# Fitting an antibody to a DUF1330 protein

The surface this antibody covers belongs to a DUF1330 domain-containing protein from Pseudomonadota. A helix presents glutamates, a lysine and a nonpolar stretch of alanines, valine and tryptophan, while neighbouring strands add arginines and more small hydrophobic residues.

Target sequence: MAKGYLIAHAVVTDAEKWAEYVAKSKIALDKFEGRPIVRGGKCEIIEGNGTQRNVVLEFPSYEHALGYATSPEYAEAKALRAGAGTLDITVVEGV

Starting antibody Fv: VH: QVQLVQSGAEVKKPGASVKVSCKGSGYDFYYDFYHWVRQAPGQRLEWIGEIYADFGIPKYNQKFKGRVTLTVDISASTAYMELSSLRSEDTAVYYCARGFVYKGRMGLDIWGQGTLVTVSS VL: DVVMTQSPLSLPVTPGEPASISCRSSQSLLRSDGINLLNWYLQKPGQSPQLLIYGASNRFSGVPDRFSGSGSGTDFTLKISRVEAEDVGVYYCMQTFQKPYTFGQGTKVEIK

Here is the predicted structure of the unmutated complex.
């Protein structure tokens, strides 16, 4: 069964607020069985407009990943990062 | 059991460096801030700095600027504090503590057992 | 740096009686959203500090309800409604309003 992925590009300007968001988002992450496989690792922007912080979350299916990103639990966490940076999120199905 | 376990006591000469480890267990290490606080004999607690494990970017008390380095190793669930150019007044118990942030409030909810660093000539 | 001043520095108590510890900051700890950024810790003899109160008045999980925090701005109080033998130790206030975070001198509570 193909896995689902959430790919996120972040710019963080308030680390304490971002930490509250991350801690709260774990409720949703656990509910949808997600796990981080990339989390702010060493990165080099090779071409285009990238960010210095990048996250990939792996889920059992595309539906799990989309469910996470659209869940009430995630929405509650998302509110905590308002004004603390930017986050571009894309959900995709793997091979 | 959620806990922080620190490395053992150290005896150092002036001018040396010390590196204290702080291993977390029973929880996901990378979600939290890790603070370092010291207590010289008969003195109040003194905040040294903090590091958010996920970012690995520290903030320091300027009193220690240039002498202290905070790092984390997420794969080992361990935070480190290195203090260089030691002086006799650096003799203290050094604590690591987990910092939570909840609805804009911070607290140090889990403390390591402390590491005695003695600096004597 | 924000200077934190505790009083008294020594507080002998009789078991079962109330105790009150004052903490004053050199500047307001009241953030624009109405939150006071002050913590209380207890360091029992031979132990690491333990969190009692965060955000001036929020009792940390597992802390007995005989402990309460109050105050705002520059003046804060920790109250123990009925002191027990296990409450002996040194109590510290800590401001988390601005870095570097700073502690009071400590208040030693002991049974007389």
């Amino acid at each position: 069964m193909a896995k689902g992925y959430l790919i996120a590009h972040a710019v963080v300007t308030d680390a304490e607020k971002w930490a509250e968001y991350v801690a709260k988002s774990k409720i949703a992450l656990d509910k949808f069985e997600g796990r981080p496989i990339v989390r702010g690792g060493k990165c080099e922007i090779i071409e285009g407009n990238g960010t210095q912080r990048n996250v990939v979350l792996e889920f059992p299916s595309y539906e799990h990943a989309l469910g996470y990103a659209t869940s009430p639990e995630y929405a509650e966490a998302k509110a905590l990062r308002a004004g603390a940076g930017t986050l571009d999120i894309t959900v995709v199905e793997g091979v | 059991q959620v806990q922080l376990v620190q490395s053992g006591a150290e005896v150092k000469k002036p001018g040396a460096s010390v590196k204290v480890s702080c291993k977390g267990s029973g929880y996901d290490f990378y979600y939290d801030f890790y603070h370092w606080v010291r207590q010289a004999p008969g003195q109040r607690l003194e905040w040294i700095g903090e590091i958010y494990a996920d970012f690995g970017i520290p903030k320091y008390n300027q009193k220690f600027k240039g002498r202290v380095t905070l790092t984390v190793d997420i794969s080992a669930s361990t935070a480190y504090m290195e203090l260089s150019s030691l002086r006799s007044e650096d003799t203290a118990v050094y604590y690591c503590a987990r910092g939570f942030v909840y609805k804009g409030r911070m607290g140090l909810d889990i403390w390591g057992q402390g590491t005695l660093v003695t600096v004597s000539s | 740096d924000v200077v934190m001043t505790q009083s008294p520095l020594s507080l002998p108590v009789t078991p079962g009686e109330p105790a009150s510890i004052s903490c004053r900051s050199s500047q307001s700890l009241l953030r624009s959203d109405g939150i006071n950024l002050l913590n209380w810790y207890l360091q029992k003899p031979g132990q690491s500090p333990q969190l009692l109160i965060y955000g001036a008045s929020n009792r940390f999980s597992g802390v007995p309800d005989r402990f309460s925090g109050s105050g705002s701005g520059t003046d804060f109080t920790l109250k123990i409604s009925r002191v027990e033998a296990e409450d002996v130790g040194v109590y510290y206030c800590m401001q988390t309003f601005q870095k570097p975070y700073t502690f009071g001198q400590g208040t030693k509570v002991e049974i007389k």

All structures and binding changes here are computed predictions, not experimental observations. Binder residues are marked VH (heavy chain) or VL (light chain), and numbering runs sequentially along each chain. Each mutant is compared with the reference, the best design so far, which is initially the starting Fv.

## 1. VH Y31Q, Y52W, Y102H and G104N

Problem: What happens when VH Y31Q, Y52W, Y102H and G104N alter all three heavy-chain CDR loops?

Solution: Predicted affinity falls sharply. In the reference, VH Y31 lies against target V22 and K26, VH Y52 covers target A19, VH Y102 grazes target E20, and VH G104 makes a backbone hydrogen bond to that glutamate. The mutant cannot be placed reliably, and no single substitution can be blamed.

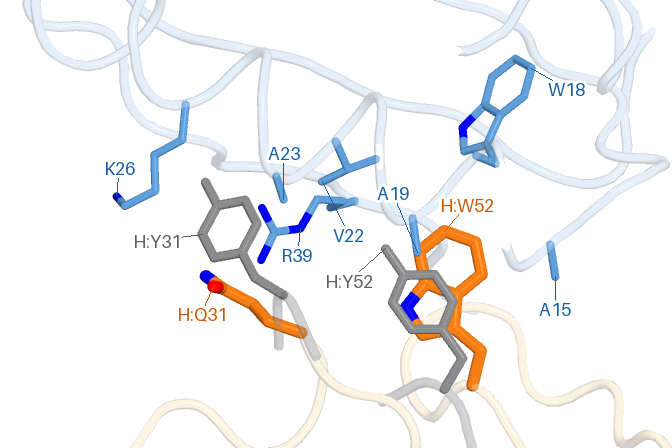
VH Y52W and Y31Q near target A19, V22 and K26, with old side chains gray, new ones orange and target residues blue. In every panel, a dashed line is a polar contact in that particular model; the discussion ignores those that don't recur across predictions.

## 2. VH D28A

Problem: How does VH D28A in CDR-H1 fare?

Solution: It is predicted to be harmful. Alanine cannot keep the aspartate's salt bridge to target K26. That loss is a plausible cause, although the mutant's binding geometry is uncertain.

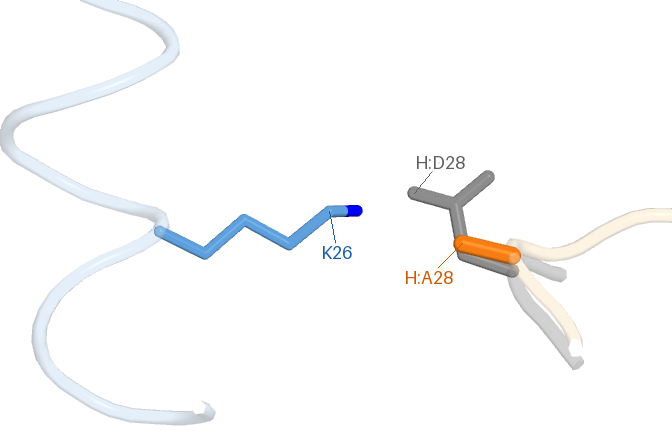
VH D28A beside target K26.

## 3. VH Y31M, Y52F and D54L

Problem: What follows from VH Y31M in CDR-H1, together with VH Y52F and D54L in CDR-H2?

Solution: Predicted affinity rises, and this mutant becomes the reference. VH M31 keeps target V22 and K26 and adds A23. VH F52, lacking tyrosine's hydroxyl, extends from target A19 to A15 and W18. VH L54 still rests against target R39 but gives up the salt bridges to R39 and R53. Better nonpolar packing across the group seems to outweigh the lost charge pairing.

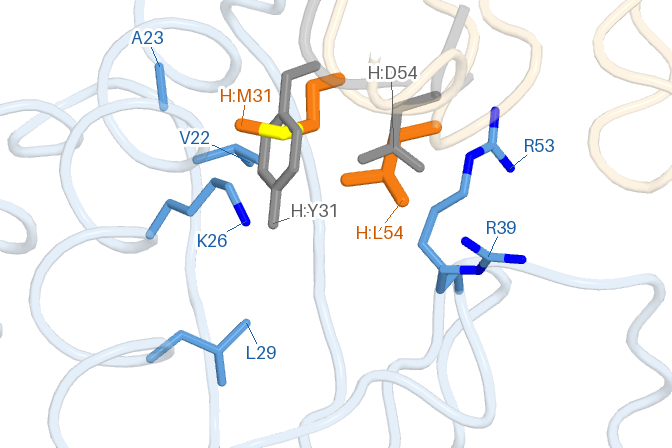
VH Y31M and D54L with target V22, A23, K26, R39 and R53.

## 4. VH L54H

Problem: Does VH L54H in CDR-H2 help or hurt?

Solution: The mutant is predicted to bind worse. Histidine leaves target R39 to touch V22 and hydrogen-bond to R53, while VH D28 switches its salt bridge from target K26 to R39. The new hydrogen bond apparently does not repay this rearrangement.

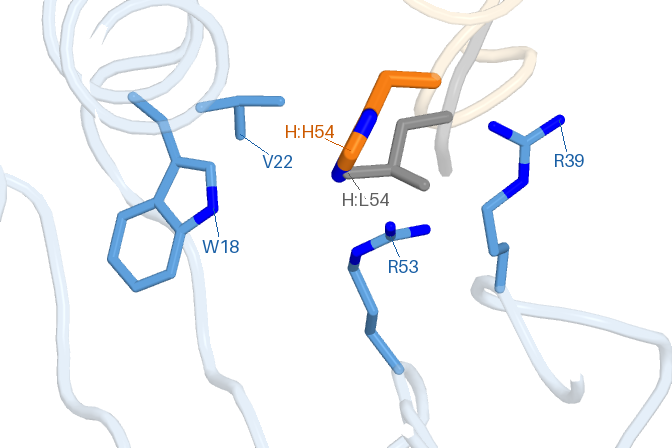
VH L54H among target W18, V22, R39 and R53.

## 5. VH F52Q, L54D and F55V

Problem: What is the effect of VH F52Q, L54D and F55V, all in CDR-H2?

Solution: Predicted affinity drops steeply. In the reference, VH F52 covers target A15, W18 and A19, VH L54 meets target R39, and VH F55 sits among target V12, W18, G40 and R53. No dependable arrangement emerges for the mutant, but removing so much hydrophobic surface is a likely cause.

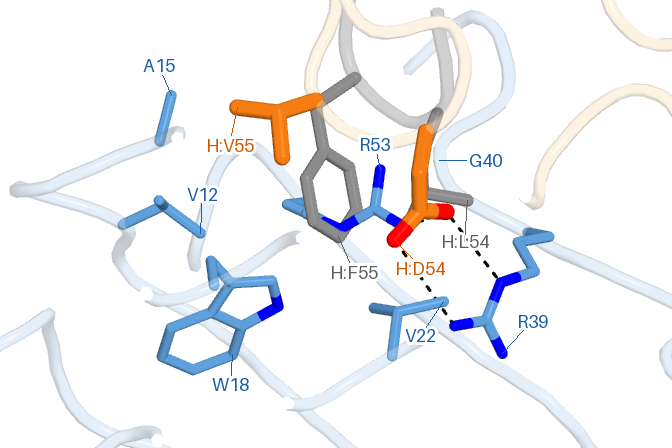
VH F55V and L54D near target V12, W18, R39 and R53.

## 6. VL Y101R

Problem: What does VL Y101R in CDR-L3 do?

Solution: It is predicted to be helpful and joins the reference. Tyrosine's hydrogen bond to target E16 becomes a salt bridge. A positive charge may be especially welcome here because the acidic VH E50 also lies near that glutamate.

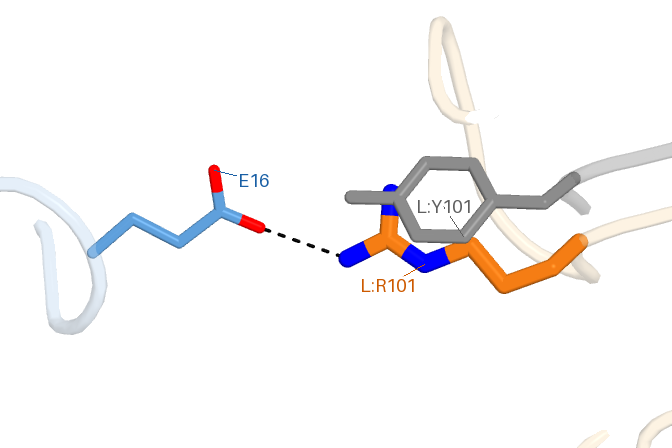
VL Y101R beside target E16.

## 7. VH F33H and V101H

Problem: How do VH F33H in CDR-H1 and VH V101H in CDR-H3 fare together?

Solution: The pair is predicted to be very harmful. In the reference, VH F33 lies over target A15, E16 and A19, and VH V101 against target E16 and E20. Polar histidines may suit this close packing poorly, though the mutant's placement is too uncertain to tell.

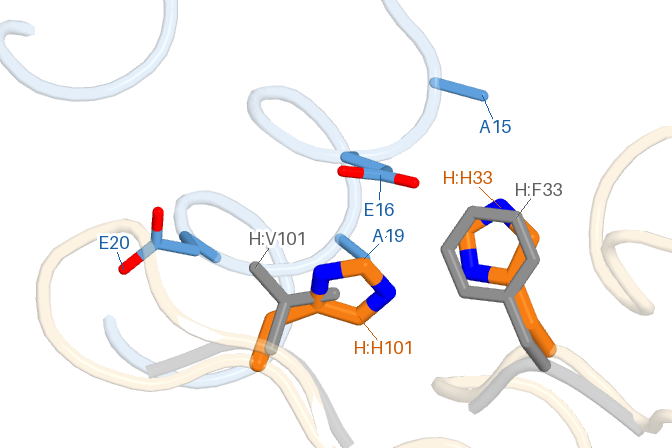
VH F33H and V101H, overlaid on the reference pose, with target A15, E16, A19 and E20.

## 8. VH F52Y, L54D, K103R and G104Y

Problem: What if VH F52Y and L54D restore the starting CDR-H2 while VH K103R and G104Y alter CDR-H3?

Solution: Predicted affinity falls. VH D54 regains salt bridges to target R39 and R53, both CDR-H3 positions keep their backbone bonds to target E20, and VH Y104 reaches target K17 and L80. However, VH Y52 loses target A15 and W18, VH Y30 loses target P36, and VH F55 loses target G40 and V55. Again, packing seems to count for more than added polar contacts.

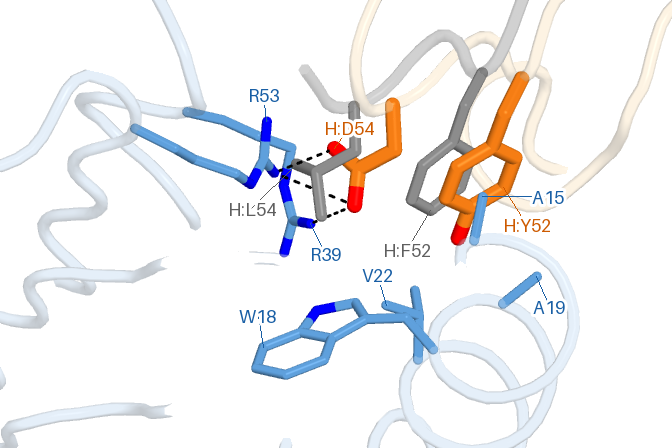
VH F52Y and L54D with target A15, W18, A19, R39 and R53.

## 9. VH F55N, G56S and Y102L, with VL L29V

Problem: What results from VH F55N and G56S in CDR-H2, VH Y102L in CDR-H3 and VL L29V in CDR-L1?

Solution: This mutant is predicted to bind worse. VH F55 nestles among target V12, W18, G40, R53 and V55, whereas asparagine only brushes V12. Nearby, VH L54 shifts from target R39 to R53, which VH I57 leaves. The other substituted positions have little or no target contact, making the missing ring the likeliest cause.

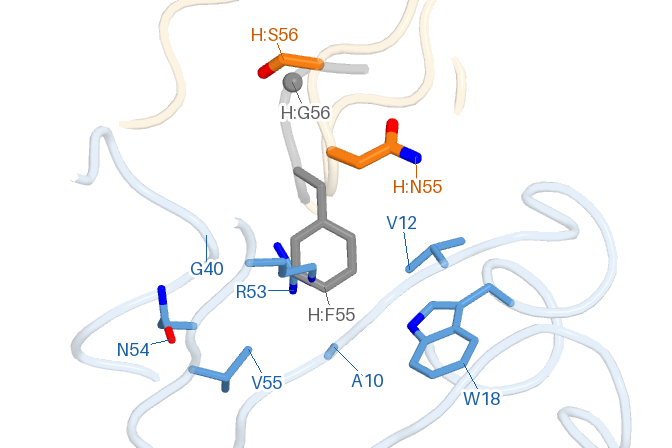
VH F55N and G56S near target V12, W18, G40, R53 and V55.

## 10. VH Y30D and G104L

Problem: Which way do VH Y30D in CDR-H1 and VH G104L in CDR-H3 move the prediction?

Solution: Predicted affinity falls a long way. VH D30 trades tyrosine's packing against target P36 and R39 for a salt bridge to R39. VH L104 touches target E20 but loses glycine's backbone hydrogen bond to it. Some packing against target A23 and E16 also disappears. Either substitution could be responsible.

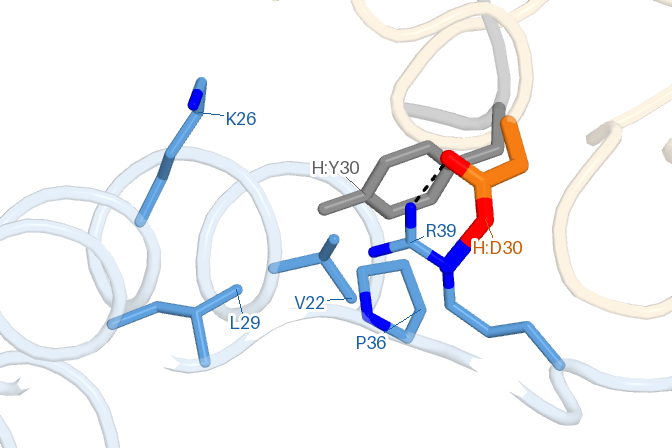
VH Y30D with target K26, L29, P36 and R39.

## 11. VH G56S, Y102L and M106L, with VL N58I

Problem: What comes of VH G56S in CDR-H2, VH Y102L and M106L in CDR-H3, and VL N58I in CDR-L2?

Solution: The mutant is predicted to bind better and becomes the reference. VH position 102 only skims target E20 before and after, and the others make no lasting target contact. VH F55 newly reaches target A10, so the benefit may be indirect. VH G56S and Y102L also appear in mutant 9, which strengthens the suspicion against VH F55N there.

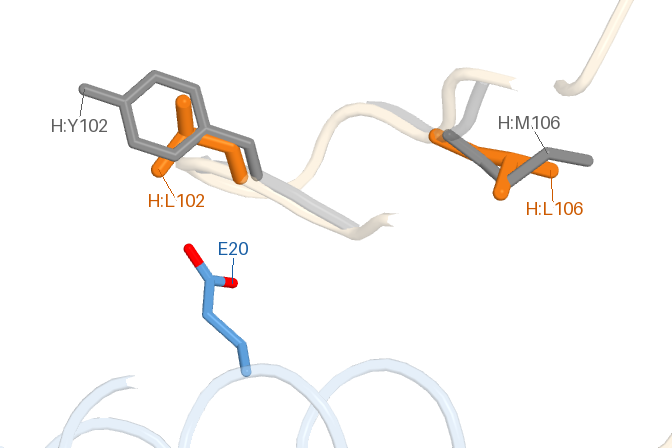
VH Y102L and M106L with target E20.

## 12. VH F33M and F52L, with VL R101N

Problem: How does the design respond to VH F33M in CDR-H1, VH F52L in CDR-H2 and VL R101N in CDR-L3?

Solution: The combination is predicted to be harmful. VH M33 keeps the ring's partners, but VH L52 loses target A15, and VL N101 forfeits the salt bridge to target E16. VH F55 also slips from target V12 and G40 toward V22. New hydrogen bonds from VH S56 to target G40 and R53 apparently cannot compensate.

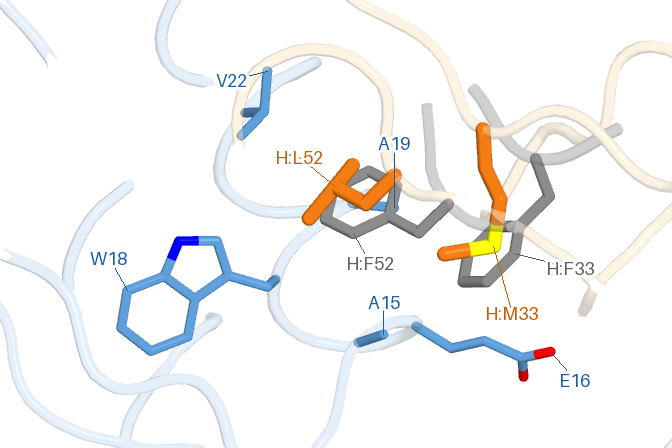
VH F52L and F33M near target A15, E16, W18 and A19.

## 13. VH P58T and K103G

Problem: What do VH P58T in CDR-H2 and VH K103G in CDR-H3 do?

Solution: Predicted affinity rises, and both enter the reference. VH G103 keeps the backbone hydrogen bond to target E20, which needs no lysine side chain. VH position 58 has no stable contact either way. Elsewhere, VH I57 takes over target A15 from VH F52, framework VH I74 reaches target R39, and VH M31 leaves target A23. Removing a proline and adding a glycine may let the loops settle differently.

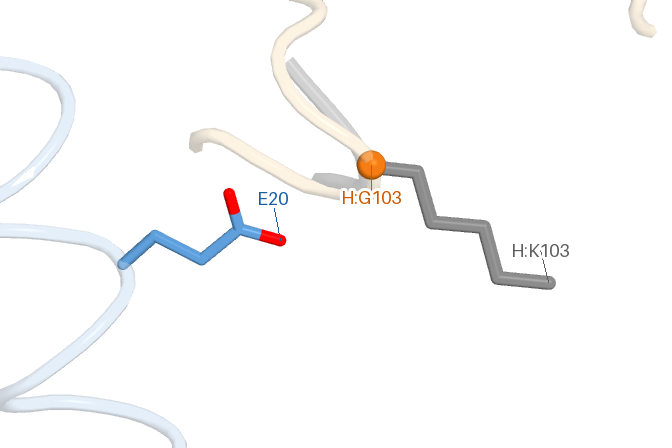
VH K103G beside target E20.

## 14. VH F52E

Problem: What is the effect of VH F52E alone?

Solution: The mutant is predicted to bind far worse. Phenylalanine lies against target W18 and A19, while glutamate finds no steady partner. Burying a charge on this nonpolar patch would probably cost too much in lost hydration.

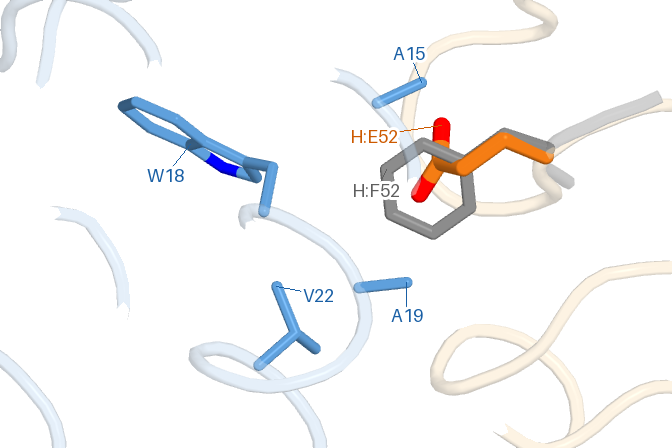
VH F52E with target A15, W18, A19 and V22.

## 15. VH Y30I, M31Q, F55M and L106H

Problem: What happens with VH Y30I, M31Q, F55M and L106H, spread across the heavy-chain loops?

Solution: Predicted affinity falls sharply. VH I30 loses target P36, VH Q31 loses target K26, and VH M55 loses target A10, G40 and V55. VH D28 again swings from target K26 to R39. Target E16 gains a hydrogen bond from VH H106 and a salt bridge from VL K99, but the widespread loss of packing appears to dominate.

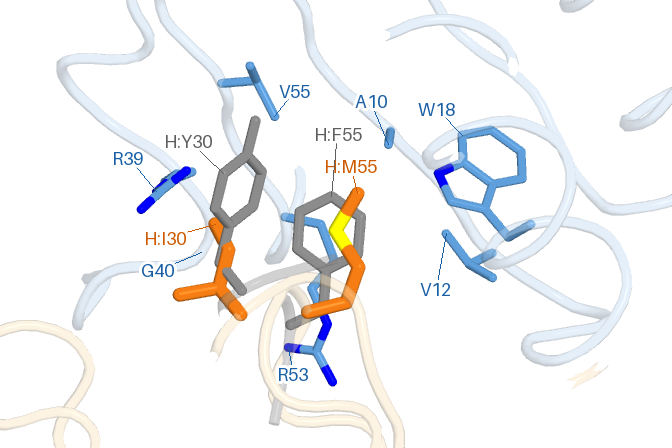
VH F55M and Y30I among target A10, V12, W18, R39 and V55.

## 16. VH F55W

Problem: How does VH F55W, exchanging one aromatic residue for another in CDR-H2, fare?

Solution: It is predicted to be very harmful. Tryptophan retains target A10, V12, G40, R53 and V55 but loses W18. VH Y30 also leaves target P36, and VH I74 leaves target R39. The larger ring may fit poorly and displace its neighbours, though the contact changes look modest for so large an effect.

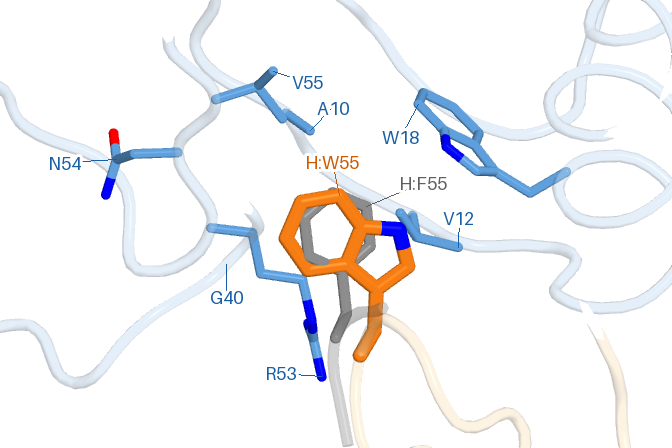
VH F55W among target A10, V12, W18, G40, R53 and V55.

## 17. VH M31Y

Problem: What does VH M31Y, restoring the starting residue in CDR-H1, do?

Solution: Predicted affinity falls, so methionine stays. Both side chains touch target V22 and K26, while elsewhere VH I74 loses target R39 and VH L54 gains target V22. These contacts explain little, though flexible methionine may adapt better to the helix. The result suggests that VH Y31M contributes to the gain in mutant 3.

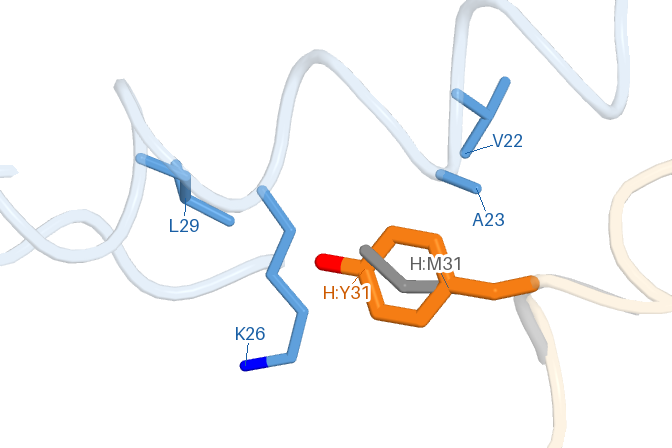
VH M31Y near target V22, A23, K26 and L29.

## The resulting design

The best design is mutant 13, which is predicted to bind far better than the start. It carries VH Y31M, Y52F, D54L, G56S, P58T, Y102L, K103G and M106L, with VL N58I and Y101R.

Final sequence: VH: QVQLVQSGAEVKKPGASVKVSCKGSGYDFYMDFYHWVRQAPGQRLEWIGEIFALFSITKYNQKFKGRVTLTVDISASTAYMELSSLRSEDTAVYYCARGFVLGGRLGLDIWGQGTLVTVSS VL: DVVMTQSPLSLPVTPGEPASISCRSSQSLLRSDGINLLNWYLQKPGQSPQLLIYGASIRFSGVPDRFSGSGSGTDFTLKISRVEAEDVGVYYCMQTFQKPRTFGQGTKVEIK

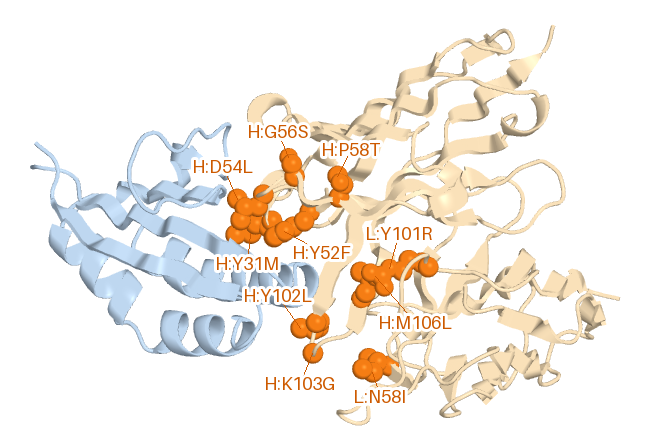
The whole final complex, with the target pale blue, the binder pale orange and side chains that differ from the start as orange spheres.

## What this target wants

The predictions favor a closely fitted hydrophobic centre. Phenylalanine at VH 55 fills the site formed by target A10, V12, W18, G40, R53 and V55, and phenylalanine at VH 52 covers target W18 and A19. VH M31, F33 and V101 line the helix, while VH Y30 and L54 lean on target R39. Support for VH Y30, F33 and V101 comes only from combined substitutions.

Around that centre, they favor specific polar partners: an acid at VH 28 for target K26, arginine at VL 101 for target E16, and backbone hydrogen bonds to target E20 from VH 103 and 104, where glycine suffices.

They argue against a negative charge at VH 52, histidine at VH 54, tyrosine at VH 31 and tryptophan at VH 55. Every mutant with a smaller residue at VH 55 is also predicted to bind worse, as are those that trade packing at VH 30 or 54 for salt bridges to the target's arginines.